The starting design was a nanobody directed against a DUF2835 domain-containing protein from a Gammaproteobacteria bacterium. Every structure and effect described here was predicted, and none was measured.

Target sequence: MNSEFHFSLDIDREDYLRYYSGDAKSVQVRANQGLIVEFPASALKSHVTYSGIQGNFVIKFDENNKLLALDKY

Starting nanobody, numbered sequentially rather than by an antibody scheme: QVQLQESGGGSVQAGGSLKLSCAASGRTLSTYTIGWFRQAPGQDREFVATILNDEFRLYADSVKGRFTISRDNAKNTGYLQMNSLKPEDTAVYYCAAAENPTMRRGPDFDYWGQGTQVTVSS

Predicted starting complex, target first:
């Protein structure tokens, strides 16, 4: 059974770059279920723009709790 | 078929720290989701934290930034580091494990420990 969590981000570029050091730092976000989700900052790398990271996201996991997707919607 | 035993509870003053351990026997925990729940007197058991894999963790909002869930697969043990403790954190803390963990169902875990008391005084 797959799991998914929805959250919003508004992180400027300076803050993201400070979190991103290859694989050292994690991000905590408040999902729409009222839970705090923690995952590696590197998972957001493909969503970074000049302005940082803004938007609504869904993170999805398969039945073995492996990351399937982290998509902007 | 996995037995879970919590340890590390006790009494501490507000602002203090405790680290809970959840030792597993019978089966290895490396393929399980590990969770922590708590229950104060007269209340329902409440979700605290879960670790779904080494990189993905969930926390209740009430413990954000204060509690950290982790595990050591070599020792077959899960952990809950509790910092900046408040009197509201007073409860019996339970370790739980699930083979097919979907957090949409809350405390739908397969195996549970007996619990360890945490008391936080002001």

The binder sat mainly on its CDR2, where Arg57 and Tyr59 formed backbone hydrogen bonds with a target strand at Glu38 and Ile36. Binder Phe56 lay against target Phe39 and Phe61, and binder Leu58 against target Phe5 and Val37. Binder Leu52 and Asn53 hydrogen-bonded to target Asn65, while salt bridges joined binder Arg57 to target Glu38 and binder Asp61 to target Arg30. CDR3 touched the target's N-terminus. Each round made replacements in the best binder so far, called the parent.

## Round 1: positions 58, 59 and 105

Leu58→Tyr, Tyr59→Lys and Arg105→Ile together were predicted to be highly damaging, and the variant could not be placed reliably. The first two altered the CDR2 segment paired with the target strand, making them likelier causes than the loss of Arg105, which had no stable contact.

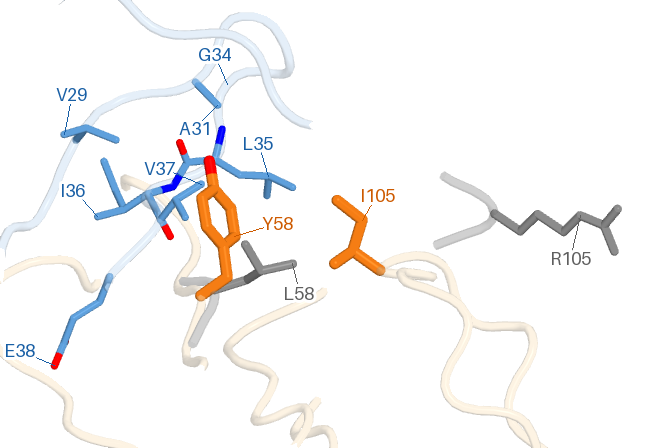
Leu58→Tyr and Arg105→Ile overlaid on the parent's pose near target Leu35 and Val37, with old side chains gray, new ones orange and target residues blue. Only one of the repeated predictions is pictured each time, with dashes for its possible hydrogen bonds; a bond that most other predictions lack is treated as absent in the text.

## Round 2: positions 53, 58 and 104

Asn53→Phe, Leu58→Gln and Arg104→Lys gave a far poorer predicted binder, with no dependable pose. Phenylalanine could not reproduce the side-chain hydrogen bond to target Asn65, and glutamine offered a polar amide to hydrophobic target Phe5 and Val37. Either might explain the result, although binder Arg104 had also touched target Ser3.

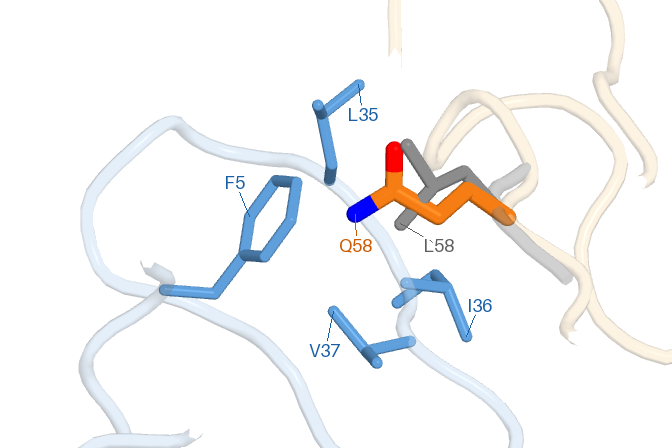
Leu58→Gln overlaid on the parent's pose beside target Phe5 and Val37.

## Round 3: positions 56, 100 and 103

Phe56→Tyr, Asn100→Lys and Met103→Pro were predicted to be advantageous, and this variant became the parent. Tyr56 kept the contacts with target Phe39 and Phe61 and added Pro40, Ile59 and Leu67. In CDR3, Pro103 settled against target Ser3 and Phe5, where methionine had only grazed Phe5, while Lys100, like the asparagine, merely brushed target Glu63. Broader packing probably helped, though no replacement could be credited alone.

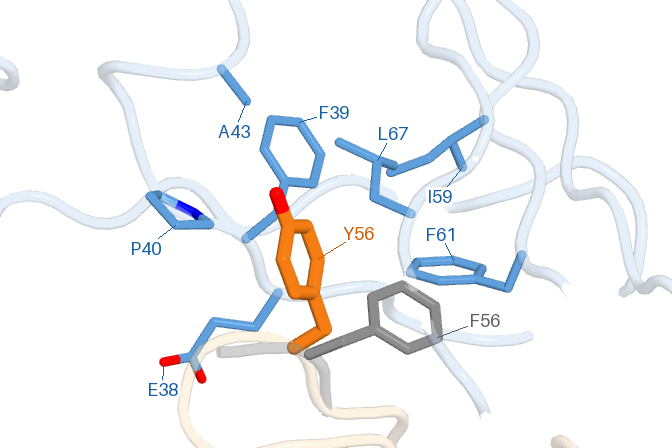
Phe56→Tyr among target Phe39, Pro40, Ile59, Phe61 and Leu67.

## Round 4: position 105

Arg105→Phe alone was predicted to be severely damaging. In the new parent, this CDR3 arginine hydrogen-bonded to the backbone of target Gln33 and rested on target Leu35. Phenylalanine lacks a side-chain donor, which may be why no convincing complex emerged.

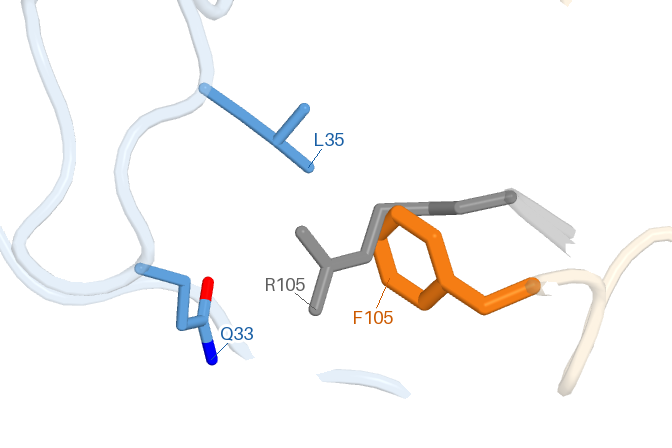
Arg105→Phe overlaid on the parent's pose near target Gln33 and Leu35.

## Round 5: positions 53, 102 and 105

With Asn53→Leu, Thr102→Ile and Arg105→Met, the design was a much poorer predicted binder whose placement was uncertain. All three exchanged polar side chains for nonpolar ones. Thr102 had made only glancing contacts, so removing the groups that hydrogen-bonded to target Asn65 and Gln33 seemed more consequential.

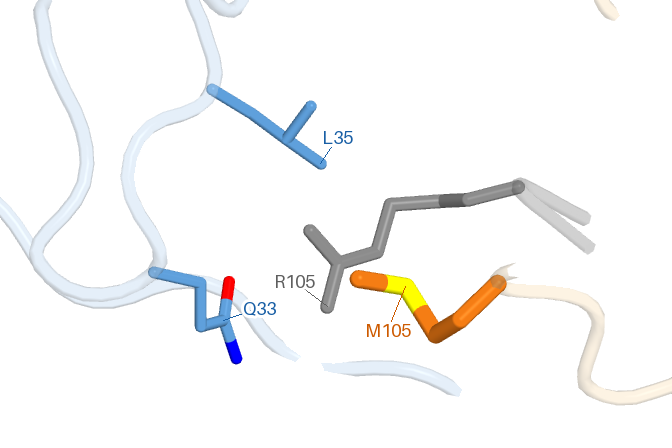
Arg105→Met overlaid on the parent's pose near target Gln33 and Leu35.

## Round 6: position 58

On its own, Leu58→Tyr was predicted to be very damaging and left no trustworthy pose. Leucine had fitted against target Phe5 and Val37, between the two binder residues pairing with the target strand. A larger, rigid ring may have forced those backbones apart.

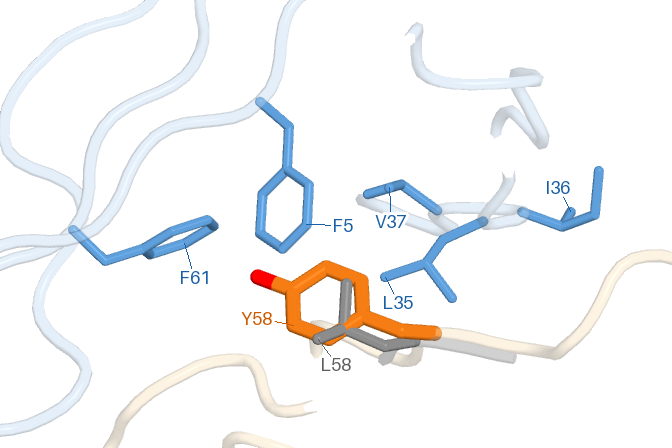
Leu58→Tyr near target Phe5, Val37 and Phe61.

## Round 7: position 103

Pro103→Ile produced a far poorer predicted binder, without a settled orientation. Isoleucine is hydrophobic enough for target Phe5, so the proline's compact ring, or its restraint on CDR3, perhaps suited the surface at target Ser3 and Phe5 better.

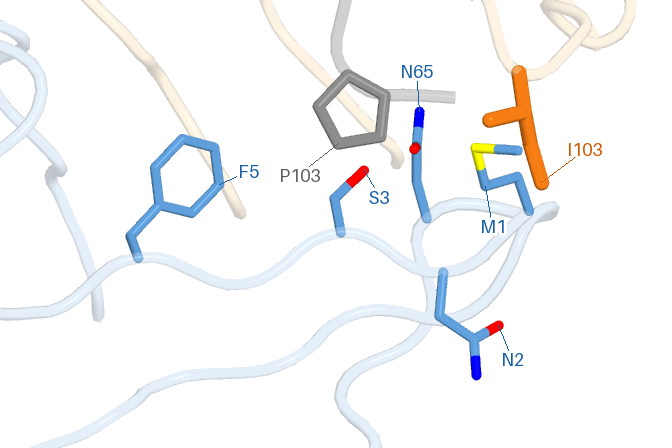
Pro103→Ile overlaid on the parent's pose beside target Ser3 and Phe5.

## Round 8: position 52

A large penalty was predicted for Leu52→Phe, which was damaging enough to leave the pose unresolved. The CDR2 leucine had nestled against target Phe61 and Asn65, with its backbone hydrogen-bonded to the latter. The space was probably too tight for an aromatic ring.

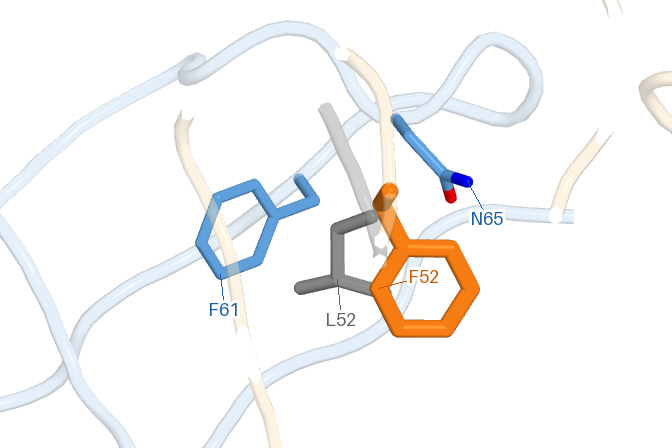
Leu52→Phe overlaid on the parent's pose beside target Phe61 and Asn65.

## Round 9: positions 52, 101 and 103

Combining Leu52→Phe, Pro101→Lys and Pro103→Ile gave a much poorer predicted binder that could not be positioned with confidence. Binder Pro101 had touched target Asn64 and Asn65 and hydrogen-bonded to Asn65 through its backbone. Since the other replacements were each damaging alone, the lysine's effect remained unknown.

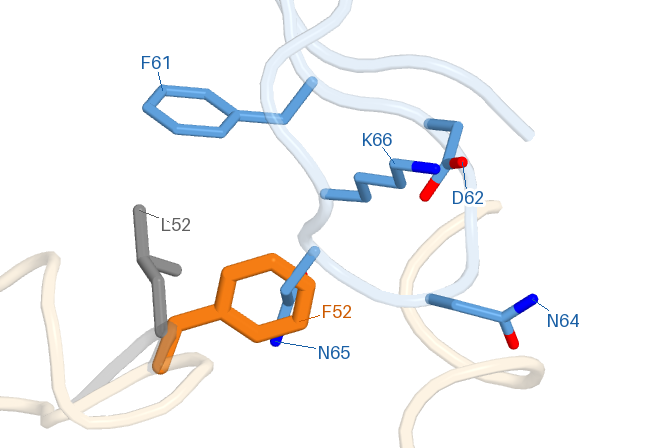
Leu52→Phe overlaid on the parent's pose near target Phe61, Asn64 and Asn65.

## Round 10: positions 58, 101 and 102

Leu58→Tyr, Pro101→His and Thr102→Asn were predicted to be strongly damaging, again without a reliable complex. The tyrosine alone could account for this, obscuring any disturbance of CDR3 beside target Asn64 and Asn65.

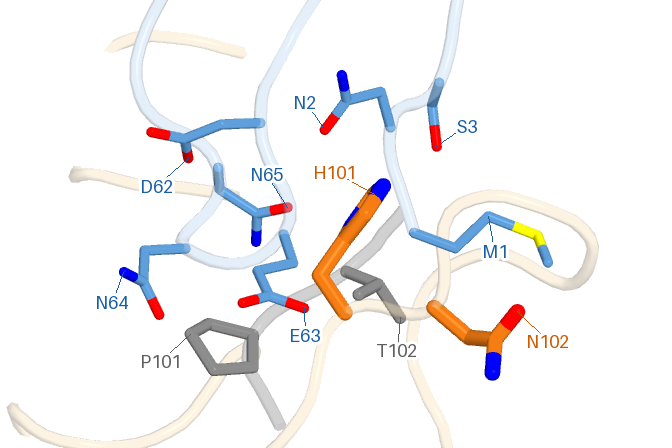
Pro101→His and Thr102→Asn overlaid on the parent's pose near target Glu63, Asn64 and Asn65.

## Round 11: positions 52, 59 and 105

The variant carrying Leu52→Trp, Tyr59→Ser and Arg105→Lys was a far poorer predicted binder with no clear pose. Tryptophan presumably crowded target Phe61, as phenylalanine may have. Serine also removed a ring that lay on target Glu38, and lysine might not have reached target Gln33 as arginine did.

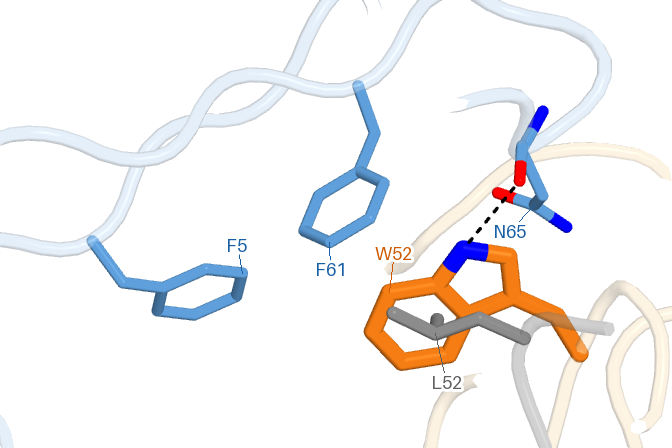
Leu52→Trp near target Phe5, Phe61 and Asn65.

## Round 12: positions 56, 59 and 101

Tyr56→Asp, Tyr59→Gln and Pro101→Arg were predicted to be heavily damaging, and the arrangement became uncertain. Aspartate put a small, charged group where a ring had covered hydrophobic target Phe39, Ile59 and Phe61. This was a plausible cause, although packing at target Glu38 and Asn65 was also at stake.

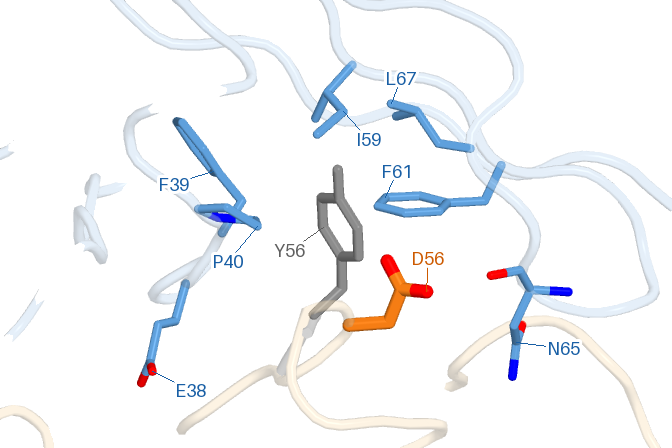
Tyr56→Asp overlaid on the parent's pose near target Phe39, Ile59 and Phe61.

## Round 13: positions 28, 55 and 56

Thr28→Ser, Glu55→Gly and Tyr56→Phe yielded a much poorer predicted binder, lacking a credible pose. Thr28 in CDR1 had no lasting contact, and Phe56 had been accommodated in the starting design. Glycine removed the side chain resting on target Pro40 and may have loosened CDR2, but the reversal at position 56 could also have contributed.

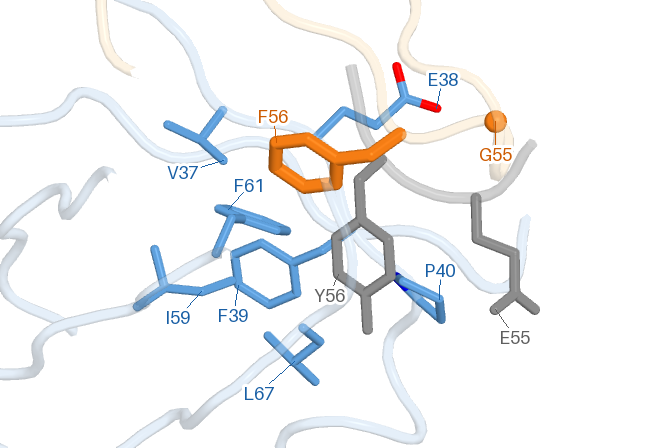
Tyr56→Phe and Glu55→Gly overlaid on the parent's pose near target Phe39, Pro40 and Phe61.

## Round 14: positions 52, 57 and 101

Leu52→Ile, Arg57→Glu and Pro101→Gln were together predicted to be very damaging, with no dependable placement. Arg57 had lain along target Glu38, where another glutamate would probably be repelled. The other replacements both bordered target Asn65 and may have added to the loss.

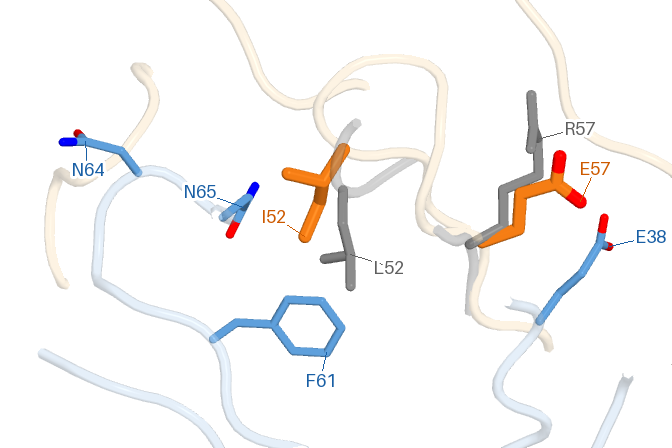
Leu52→Ile and Arg57→Glu overlaid on the parent's pose near target Glu38, Phe61 and Asn65.

## Round 15: positions 54, 99 and 104

Asp54→Asn, Glu99→Arg and Arg104→Tyr made a better predicted binder, which became the parent. Positions 54 and 99 had no persistent contact before or after. Arg104 had by now lost its hold on the target, whereas tyrosine lay against target Phe5 and Leu35. Binder Pro101 also gained packing on target Glu63, and binder Thr102 touched and hydrogen-bonded to target Ser3, although binder Leu52 lost its backbone bond to target Asn65. The new ring was the likeliest contributor, but it was not separated from the charge changes.

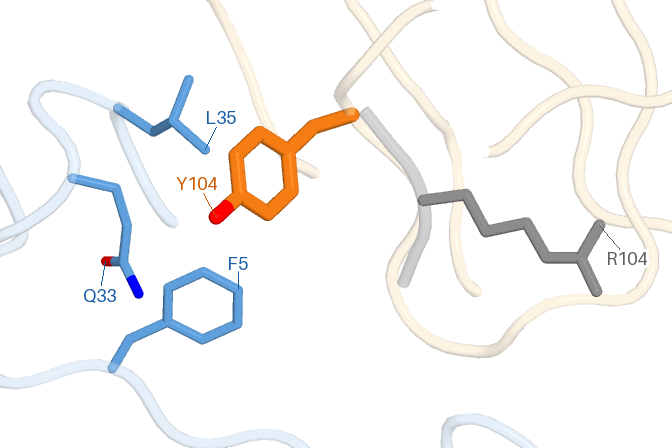
Arg104→Tyr beside target Phe5, Gln33 and Leu35.

## Round 16: positions 56, 59 and 102

For Tyr56→Asp, Tyr59→Leu and Thr102→Asn, the predicted effect was severely damaging, and no pose was convincing. Aspartate again faced a hydrophobic patch, and the ring over target Glu38 was removed. Binder Thr102 had now been fitted against target Ser3, Phe5 and Phe61, where asparagine might pack less well.

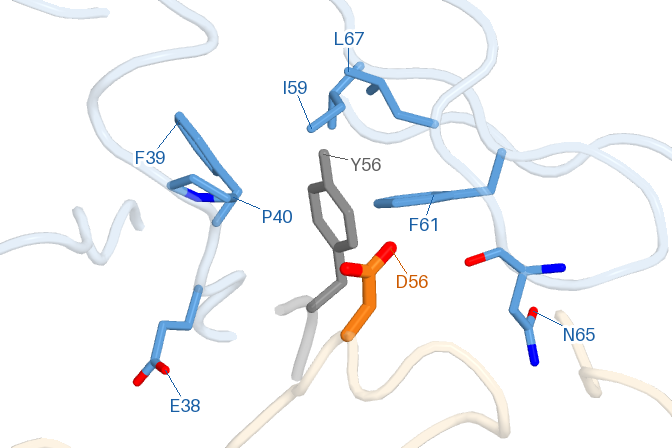
Tyr56→Asp overlaid on the parent's pose near target Phe39, Phe61 and Leu67.

## Round 17: position 104

Tyr104→Phe was predicted to be advantageous and was retained. The ring kept its contacts with target Phe5 and Leu35 and added target Gln33. The hydroxyl had made no evident hydrogen bond, so removing it probably suited this largely nonpolar surface.

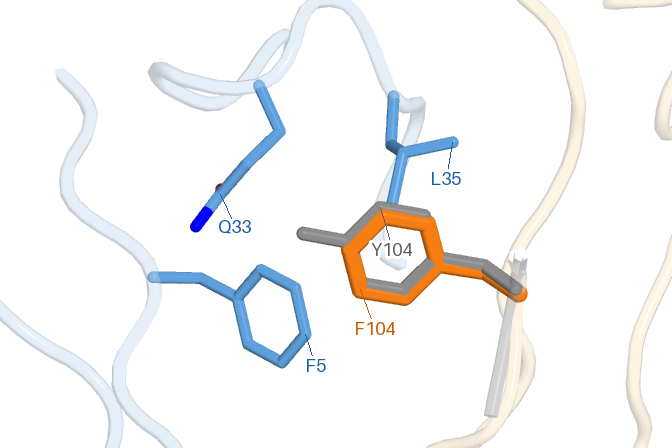
Tyr104→Phe beside target Phe5, Gln33 and Leu35.

## The resulting design

The best design came from round 17. It carried Asn54, Tyr56, Arg99, Lys100, Pro103 and Phe104, and was a far better predicted binder than the start, with a confidently modelled interface.

Final sequence: QVQLQESGGGSVQAGGSLKLSCAASGRTLSTYTIGWFRQAPGQDREFVATILNNEYRLYADSVKGRFTISRDNAKNTGYLQMNSLKPEDTAVYYCAAARKPTPFRGPDFDYWGQGTQVTVSS

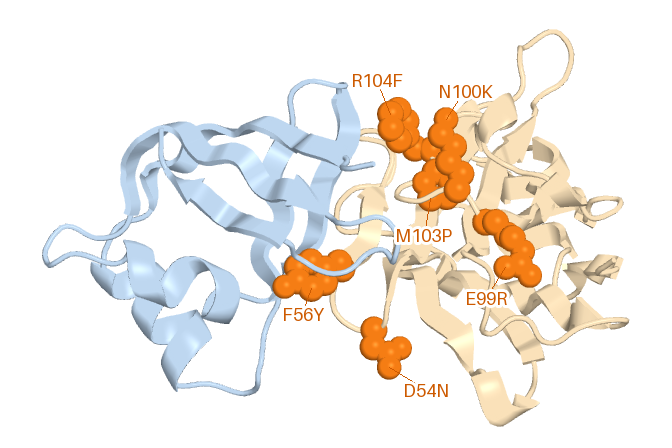
The final complex, with the target pale blue, the binder pale orange and side chains differing from the start as orange spheres.

The predictions favored a binder whose CDR2 backbone paired with target Ile36 and Glu38, with hydrophobic packing alongside. That meant tyrosine at binder position 56 for the patch around target Phe39 and Phe61, leucines at 52 and 58, and phenylalanine at 104 over target Phe5 and Leu35. Binder Asn53 and Thr102 supplied hydrogen bonds at target Asn65 and Ser3, while binder Arg57 and Asp61 complemented the charges of target Glu38 and Arg30.

Single replacements argued against aromatic rings at binder positions 52, 58 and 105, and against isoleucine at 103. Pro103 and Arg105 therefore seemed worth keeping, although neither was a steady contact in the final model. Less certainly, because the evidence came from combined replacements, the predictions disfavored acidic residues at 56 and 57 and the loss of binder Asn53, Tyr59 or Pro101.